# Mutating a minibinder against a bacterial DUF2087 domain-containing protein

Target sequence: MFFPPIPLIRREHIIMKLMLAGADSPETAMTLADAGVINPCGFRRITQALVGRGCLGRTDDDRYYIR

Starting binder: DLEEAIDRLEEKLKTGGFYDFDELYERLAEIARQAAAEGFRLVRDFARNAAEAIRFLREERAAGKISEEELEEVREEIISAVPDFRELERIERQ

Co-folded model of the target and the binder:
């Protein structure tokens, strides 16, 4: 199953920013804004889908890391 | 080489070439090919996915399916990828 163009670029953008920021565990998790994600409050359905699919982890205080 | 391909994308973006989708596709595909040849997997994957997205974007914009806000978001994300490509290359070279 493949993504439409906008969600595809957004997913790769989030993953790349978190990876470069070192957010790879619950201990190193950070907000999307701190990771440098463009429009961090936008496209929340894409962010939620990434967490639900296990691509990202989310902490109780809305910080994210790559799995 | 990969550094030259990244530089060419940056130059195109600085001269307002985001809306030249054929040229933008070629710049991203070149980055993907160079990254694959030199073993930079993360750069390769992003550039491939971005090139594929640009290929569809032309059709969807022409069909009125892409808002200007969405298009600007994609533009900003691709522009921000230039320094990220350089950083990933540096990290993966270690």
């Amino acid at each position: 199953m493949f993504f439409p163009p906008i969600p595809l670029i957004r997913r790769e953008h989030i993953i790349m920013k978190l990876m470069l920021a070192g957010a790879d565990s619950p201990e190193t998790a950070m907000t999307l804004a701190d990771a440098g994600v463009i429009n961090p409050c936008g496209f929340r359905r894409i962010t939620q889908a990434l967490v639900g699919r296990g691509c990202l982890g989310r902490t109780d205080d809305d910080r994210y890391y790559i799995r | 080489d990969l550094e030259e391909a990244i530089d060419r994308l940056e130059e195109k973006l600085k001269t307002g070439g985001f809306y030249d989708f054929d040229e933008l596709y070629e710049r991203l595909a070149e980055i993907a090919r160079q990254a694959a040849a030199e073993g930079f997997r993360l750069v390769r994957d992003f550039a491939r996915n971005a090139a594929e997205a640009i290929r569809f974007l032309r059709e969807e914009r022409a069909a009125g399916k892409i808002s200007e806000e969405e298009l600007e978001e994609v533009r900003e994300e691709i522009i921000s990828a230039v320094p990220d490509f350089r950083e990933l290359e540096r990290i993966e070279r270690q």

All structures and binding effects described here were predicted by computation, and none was measured.

## Round 1

The starting binder, the first reference, received tyrosine in place of Phe56, serine in place of Leu57 and arginine in place of Phe85. Phe56 had rested on target Phe2 and Pro5, while the others grazed target Ile6 and Met16, respectively. Predicted binding was greatly reduced, and the mutations were dropped. No reliable complex emerged to show which was responsible.

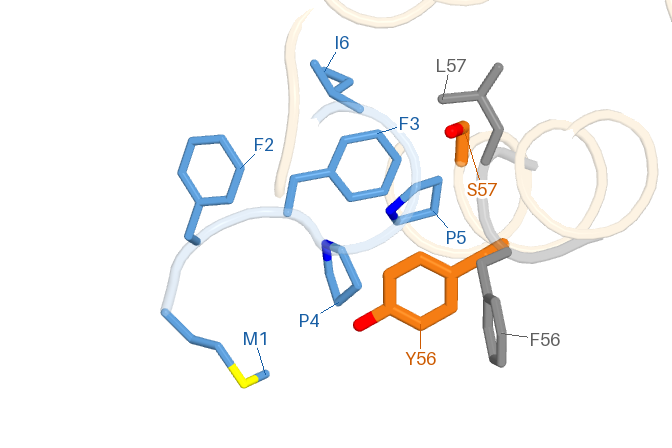
Tyrosine and serine in place of Phe56 and Leu57 near target Phe2, Pro5 and Ile6, with old side chains gray, new ones orange and target residues blue. Each close-up shows one of several predicted models, with close polar atoms joined by dashes; the text counts only contacts that most of the models share.

## Round 2

Tyrosines went in place of Phe46 and Glu73, and threonine in place of Ile78. Phe46 had contacted target Glu12 and Met16, Glu73 had salt-bridged target Arg10, and Ile78 had brushed target Ile9. The combination was computed to be very unfavorable. Its placement was uncertain, though losing the charge pair may have contributed.

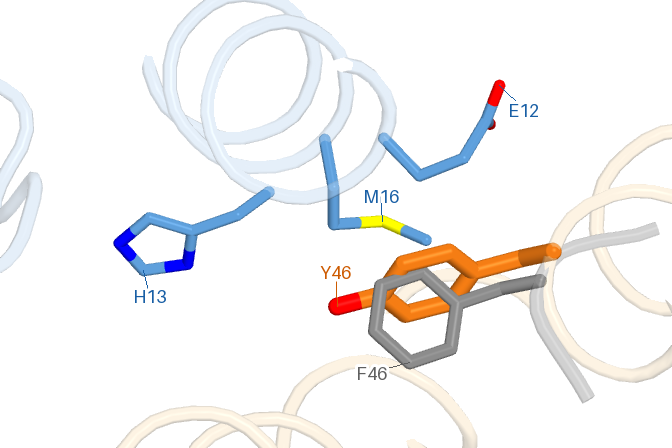
Tyrosine in place of Phe46, beside target Glu12, His13 and Met16.

## Round 3

Valine was tried in place of Ala53, which sat on helix 3 against target Pro5 and Ile9. Predicted affinity was much lower, with no dependable binding mode. A branched side chain probably needed more room than this close approach allowed.

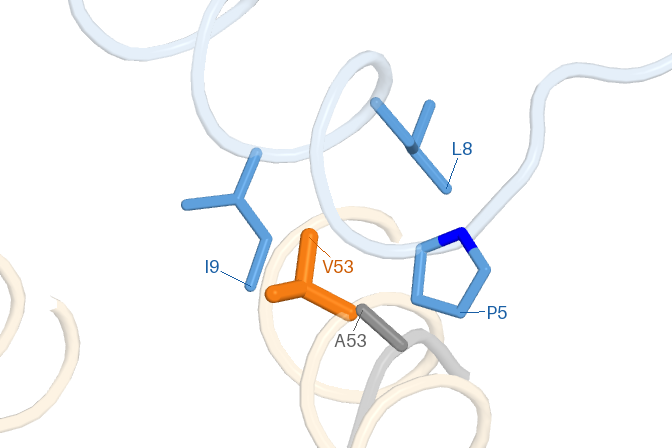
Valine in place of Ala53, overlaid on the reference near target Pro5, Leu8 and Ile9.

## Round 4

This round put alanine in place of Leu42, tyrosine in place of Phe46 and asparagine in place of Ser80. Leu42 had touched target Met19, Phe46 target Glu12 and Met16, and Ser80, faintly, target His13 and Lys17. A large predicted loss followed. The complex was poorly defined, but a smaller, more polar patch might suit the target's methionines less well.

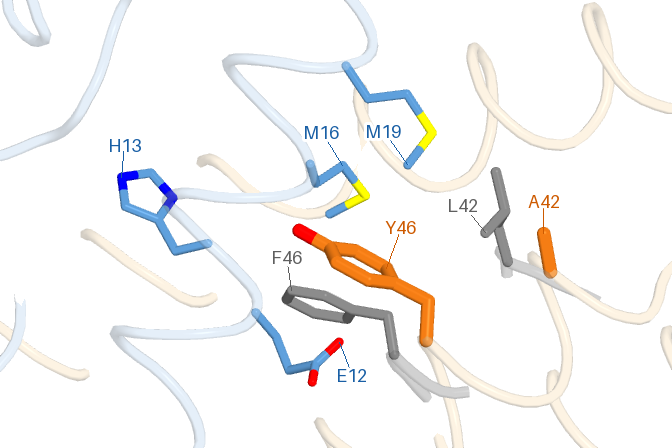
Alanine and tyrosine in place of Leu42 and Phe46, overlaid on the reference near target Met16 and Met19.

## Round 5

Alanine went in place of Ser80, a helix 4 residue grazing target His13 and Lys17. Predicted binding was reduced. Alanine only brushed target Lys17 and Ile38, and the hydroxyl may have better suited these partly polar surroundings.

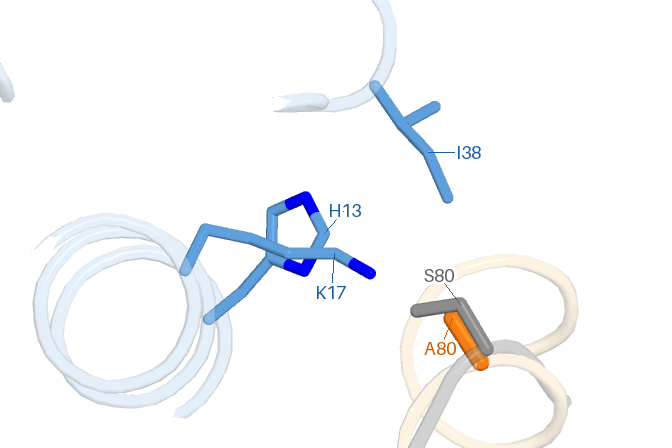
Alanine in place of Ser80, near target His13, Lys17 and Ile38.

## Round 6

Methionine was put in place of loop residue Ile66, and tyrosines in place of Glu70 and Ala81. The first two had skimmed target Ile6, and the third target Met16. The set was computed to be strongly unfavorable and gave no convincing complex. Crowding by the added rings was one possible cause.

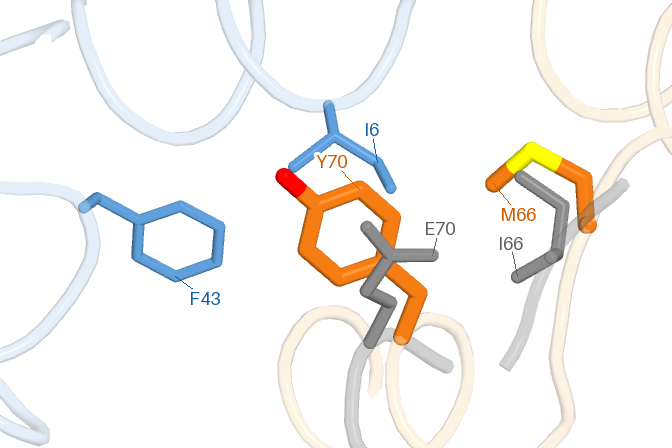
Methionine and tyrosine in place of Ile66 and Glu70, near target Ile6 and Phe43.

## Round 7

Aspartate went in place of Glu77, which lay against target Ile9, His13 and Ile38 and salt-bridged target Arg10. Predicted affinity was far lower, and the binder could not be placed reliably. Aspartate kept the charge but, being a carbon shorter, probably offered too little nonpolar surface.

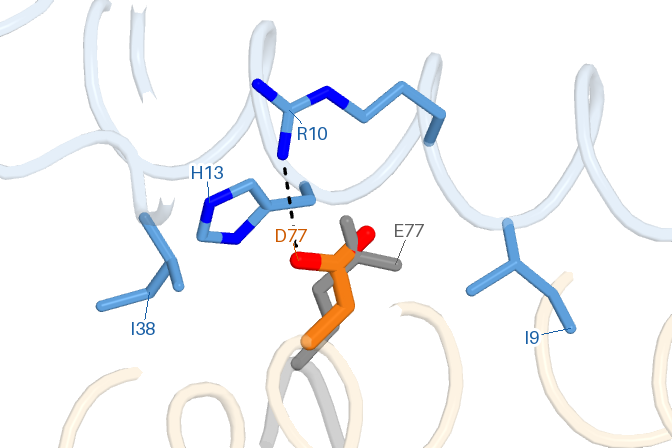
Aspartate in place of Glu77, among target Ile9, Arg10, His13 and Ile38.

## Round 8

Arginine was tried in place of Phe56, the helix 3 neighbor of target Phe2 and Pro5. Predicted binding was improved, and this variant became the reference. Arginine kept both contacts and hydrogen-bonded to the backbone of target Phe3, while binder Ser80 gained a hydrogen bond to target Lys17. A long stem with a polar tip apparently served both packing and hydrogen bonding.

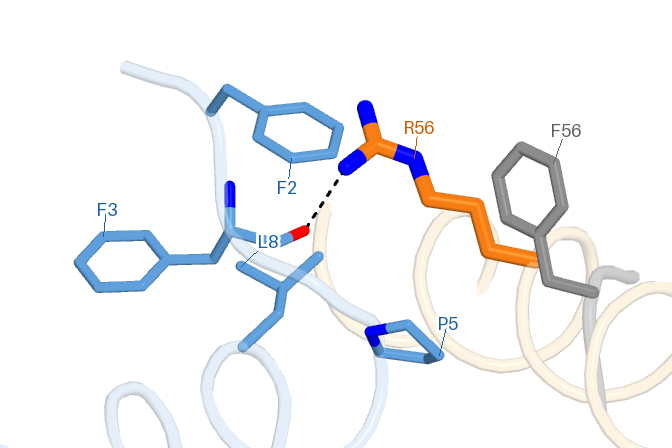
Arginine in place of Phe56, near target Phe2, Phe3 and Pro5.

## Round 9

Aspartate went in place of Glu73 on helix 4, which salt-bridged target Arg10 and touched target Phe43. The result was a large predicted loss. No trustworthy arrangement was found, perhaps because the shorter acid reached its partner less easily.

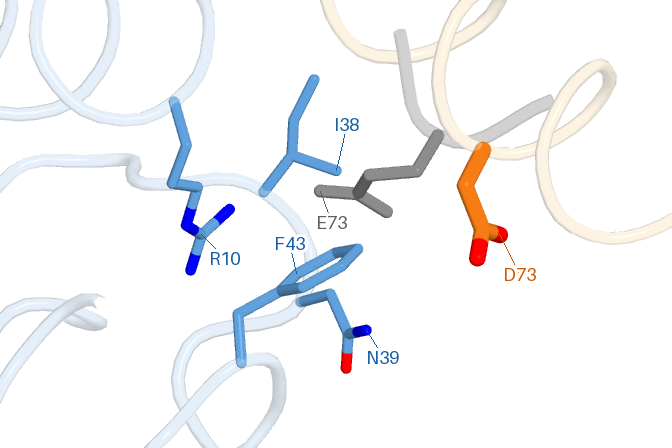
Aspartate in place of Glu73, overlaid on the reference near target Arg10, Asn39 and Phe43.

## Round 10

Glycine was put in place of Ala53, which by now leaned on target Leu8. The mutation was computed to be favorable and joined the reference. Glycine only skimmed target Pro5, Leu8 and Ile9, while binder Glu52 settled against that leucine and binder Ser80 lost its hydrogen bond. Together with the valine result, this suggested that less bulk let helix 3 fit better.

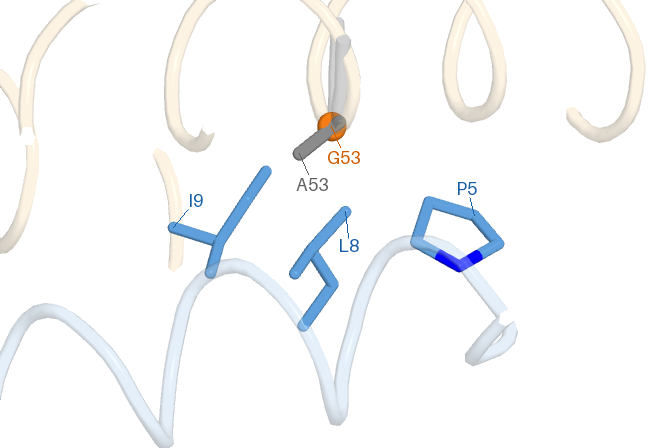
Glycine in place of Ala53, facing target Pro5, Leu8 and Ile9.

## Round 11

Aspartate was again tried in place of Glu73, which now hydrogen-bonded to target Asn39 and touched target Phe43. Predicted binding was essentially unchanged, so the reference stood. Both contacts survived, binder Glu70 met target Ile6, and binder Ser80 regained its hydrogen bond. Shortening may have mattered less because Glu73 no longer had a salt bridge to lose.

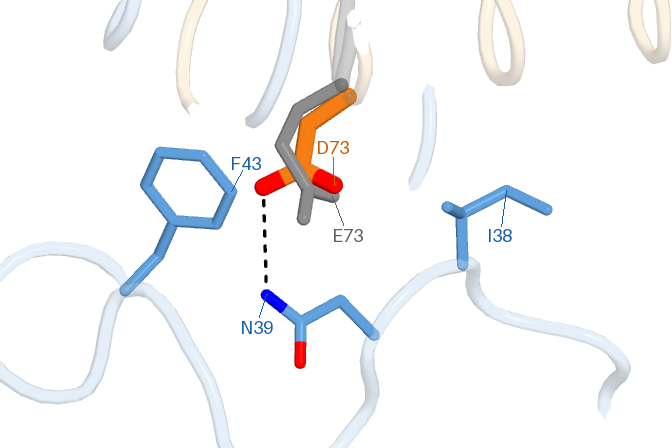
Aspartate in place of Glu73, near target Ile38, Asn39 and Phe43.

## Round 12

The binder received glutamate in place of Asp45, asparagine in place of Ser80 and lysine in place of Leu88. The first two had made only glancing contacts, whereas Leu88 had rested on target Met16 and Leu20. Predicted affinity was much lower, with no settled complex. A charge facing that nonpolar patch was a plausible cause.

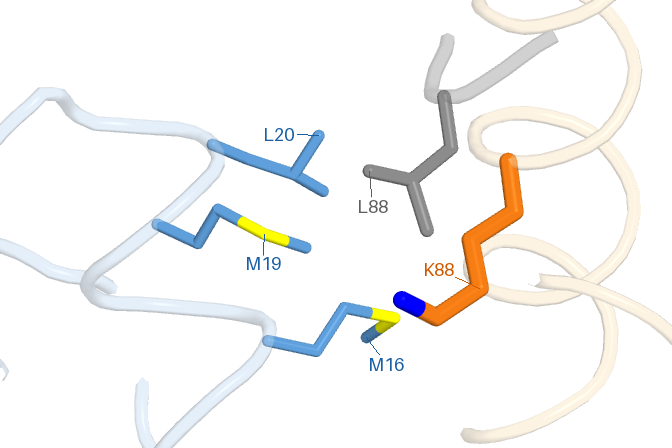
Lysine in place of Leu88, near target Met16, Met19 and Leu20.

## Round 13

Arginines went in place of Leu57 and Glu76, and methionine in place of Ile91. The originals had touched target Pro5, Ile38 and, lightly, Leu20, respectively. Predicted binding was sharply reduced. The model was too uncertain for contacts to explain why.

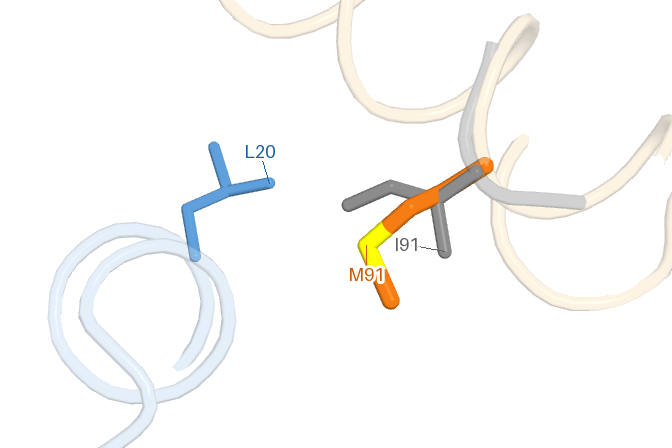
Methionine in place of Ile91, overlaid on the reference near target Leu20.

## Round 14

This round put aspartate in place of Asn49, isoleucine in place of Arg56 and aspartate in place of Glu77. Their respective polar partners on the target had been Glu12, the Phe3 backbone and Arg10. The predicted loss was large, leaving no clear binding mode. Repulsion from target Glu12 and loss of the backbone hydrogen bond could have compounded the shortening seen in round 7.

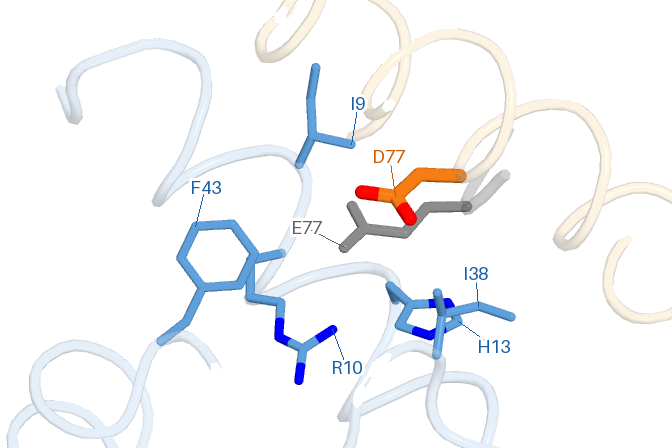
Aspartate in place of Glu77, overlaid on the reference near target Ile9, Arg10 and His13.

## Round 15

Valine went in place of Phe46, and methionines in place of Val74 and Glu76. Phe46 had spanned target Glu12, Ile15, Met16 and Met19, while the others met target Ile9 and Ile38, respectively. These mutations were computed to be highly unfavorable. No credible complex formed, possibly because valine could not cover the ring's broad footprint.

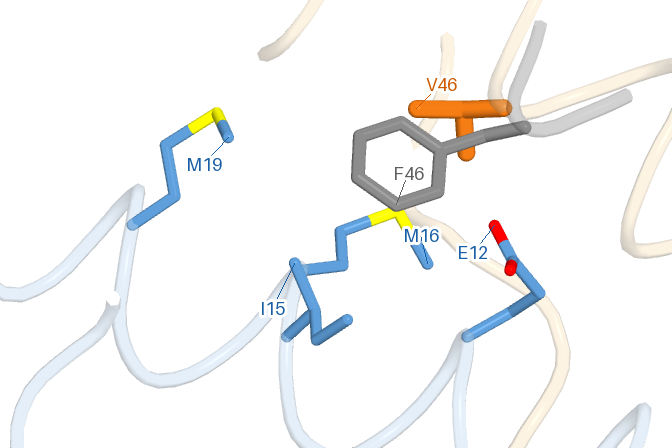
Valine in place of Phe46, overlaid on the reference near target Glu12, Ile15, Met16 and Met19.

## Round 16

Alanine was tried in place of Leu57, which lay against target Pro5. Predicted affinity was far lower. Alanine made no lasting target contact, binder Arg56 lost its backbone hydrogen bond, and binder Leu42 left target Met19. New contacts from helix 4 to target Phe3 and Ile9 did not compensate, suggesting that leucine had helped seat helix 3.

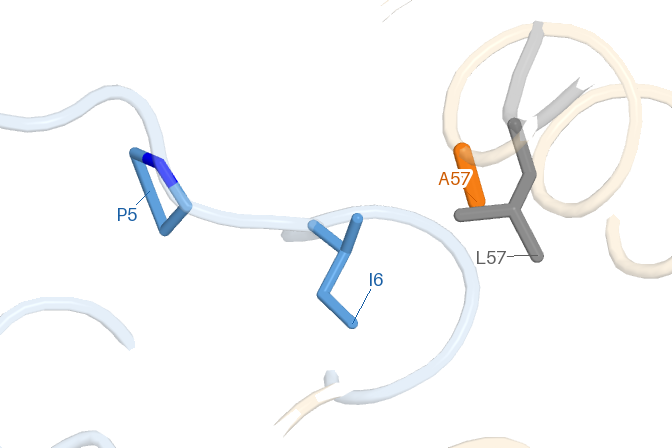
Alanine in place of Leu57, near target Pro5 and Ile6.

## Round 17

The binder received tyrosine in place of Leu42, serine in place of Asn49 and valine in place of Ala81. Leu42 had touched target Met19, Asn49 had hydrogen-bonded to target Glu12, and Ala81 had grazed target Met16. A steep predicted loss resulted. With the binder's position unresolved, the cause remained unclear.

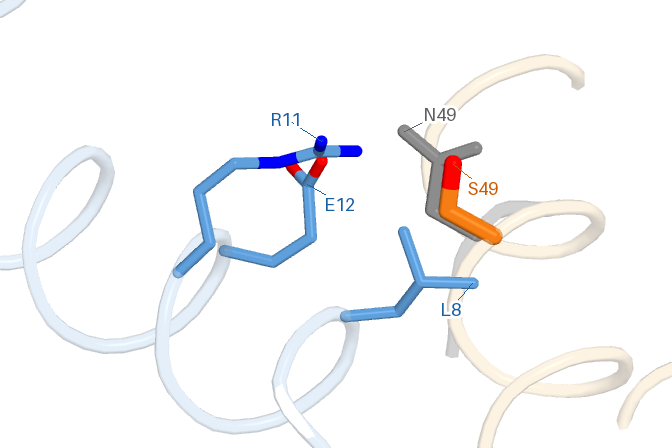
Serine in place of Asn49, near target Leu8, Arg11 and Glu12.

## Round 18

Lysine went in place of Asn49, the hydrogen-bond partner of target Glu12. Predicted binding was greatly reduced. Lysine did form a salt bridge with that glutamate, so the contacts did not explain the loss. Nearby target Arg11 may have disfavored another positive charge.

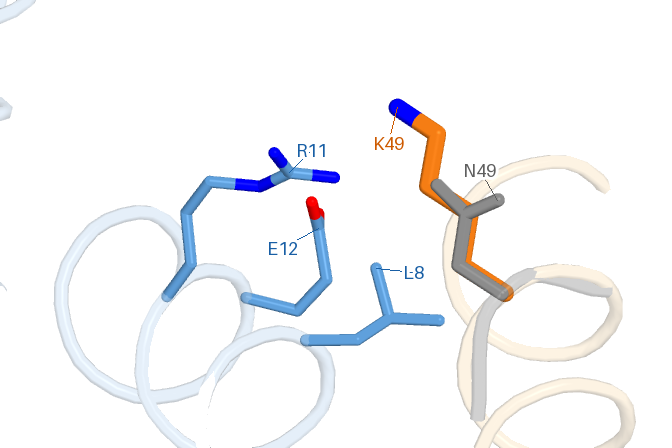
Lysine in place of Asn49, near target Leu8, Arg11 and Glu12.

## Round 19

Helix 4 received aspartate in place of Glu73, isoleucine in place of Glu77 and arginine in place of Glu87. Glu73 had contacted target Asn39 and Phe43, Glu77 had salt-bridged target Arg10 and touched target His13 and Ile38, and Glu87 had met target Leu20. The predicted gain was large, and all three were kept.

Asp73 retained both partners and took over the salt bridge to target Arg10. Ile77 nestled against target Ile9, His13 and Ile38, while Arg87 stayed on target Leu20. Binder Arg56 and Glu70 also gained contacts with target Leu8 and Ile6, respectively. Dividing charge pairing and nonpolar packing between positions 73 and 77 may have helped, but no single mutation could be credited.

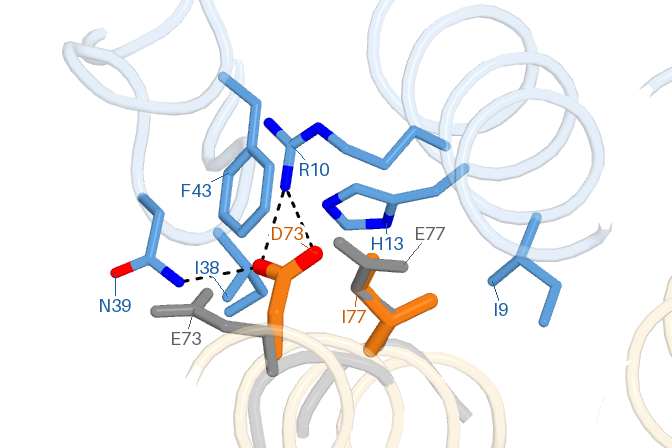
Aspartate and isoleucine in place of Glu73 and Glu77, among target Ile9, Arg10, His13, Ile38, Asn39 and Phe43.

## What the predictions favored

The best design carried Gly53, Arg56, Asp73, Ile77 and Arg87, with a confidently modelled interface and far higher predicted affinity than the starting binder.

Final binder: DLEEAIDRLEEKLKTGGFYDFDELYERLAEIARQAAAEGFRLVRDFARNAAEGIRRLREERAAGKISEEELEDVREIIISAVPDFRRLERIERQ

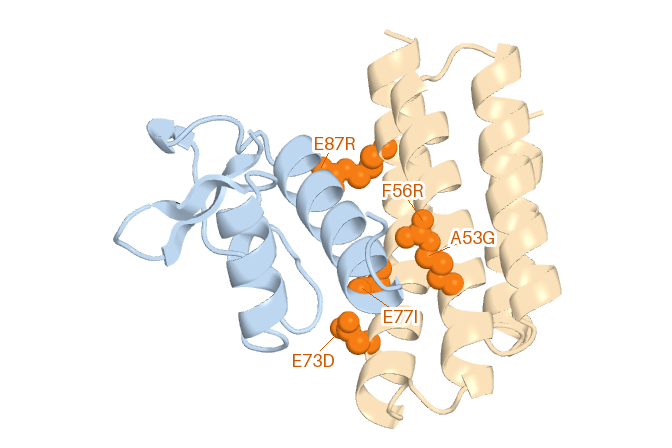
The final complex, with the target pale blue, the binder pale orange and side chains differing from the start as orange spheres.

On binder helix 3, the predictions favored minimal bulk at 53, a long hydrogen-bond donor at 56 for the target Phe3 backbone, leucine at 57 against target Pro5, and neutral asparagine at 49 for target Glu12. Binder Leu42 and Phe46 covered the nonpolar patch around target Met16 and Met19, though they were only mutated in combinations.

On helix 4, they favored an acid at 73 for target Arg10 and Asn39, together with a branched hydrophobe at 77 between target Ile9 and Ile38, and serine over alanine at 80. Binder Asp84, never varied, paired with target Lys17, while binder Arg87 and Leu88 covered target Leu20.

The predictions argued most directly against valine at 53, alanine at 57, lysine at 49 and aspartate at 77. Aspartate at 73 depended on context, so its value had to be judged alongside the rest of the binder.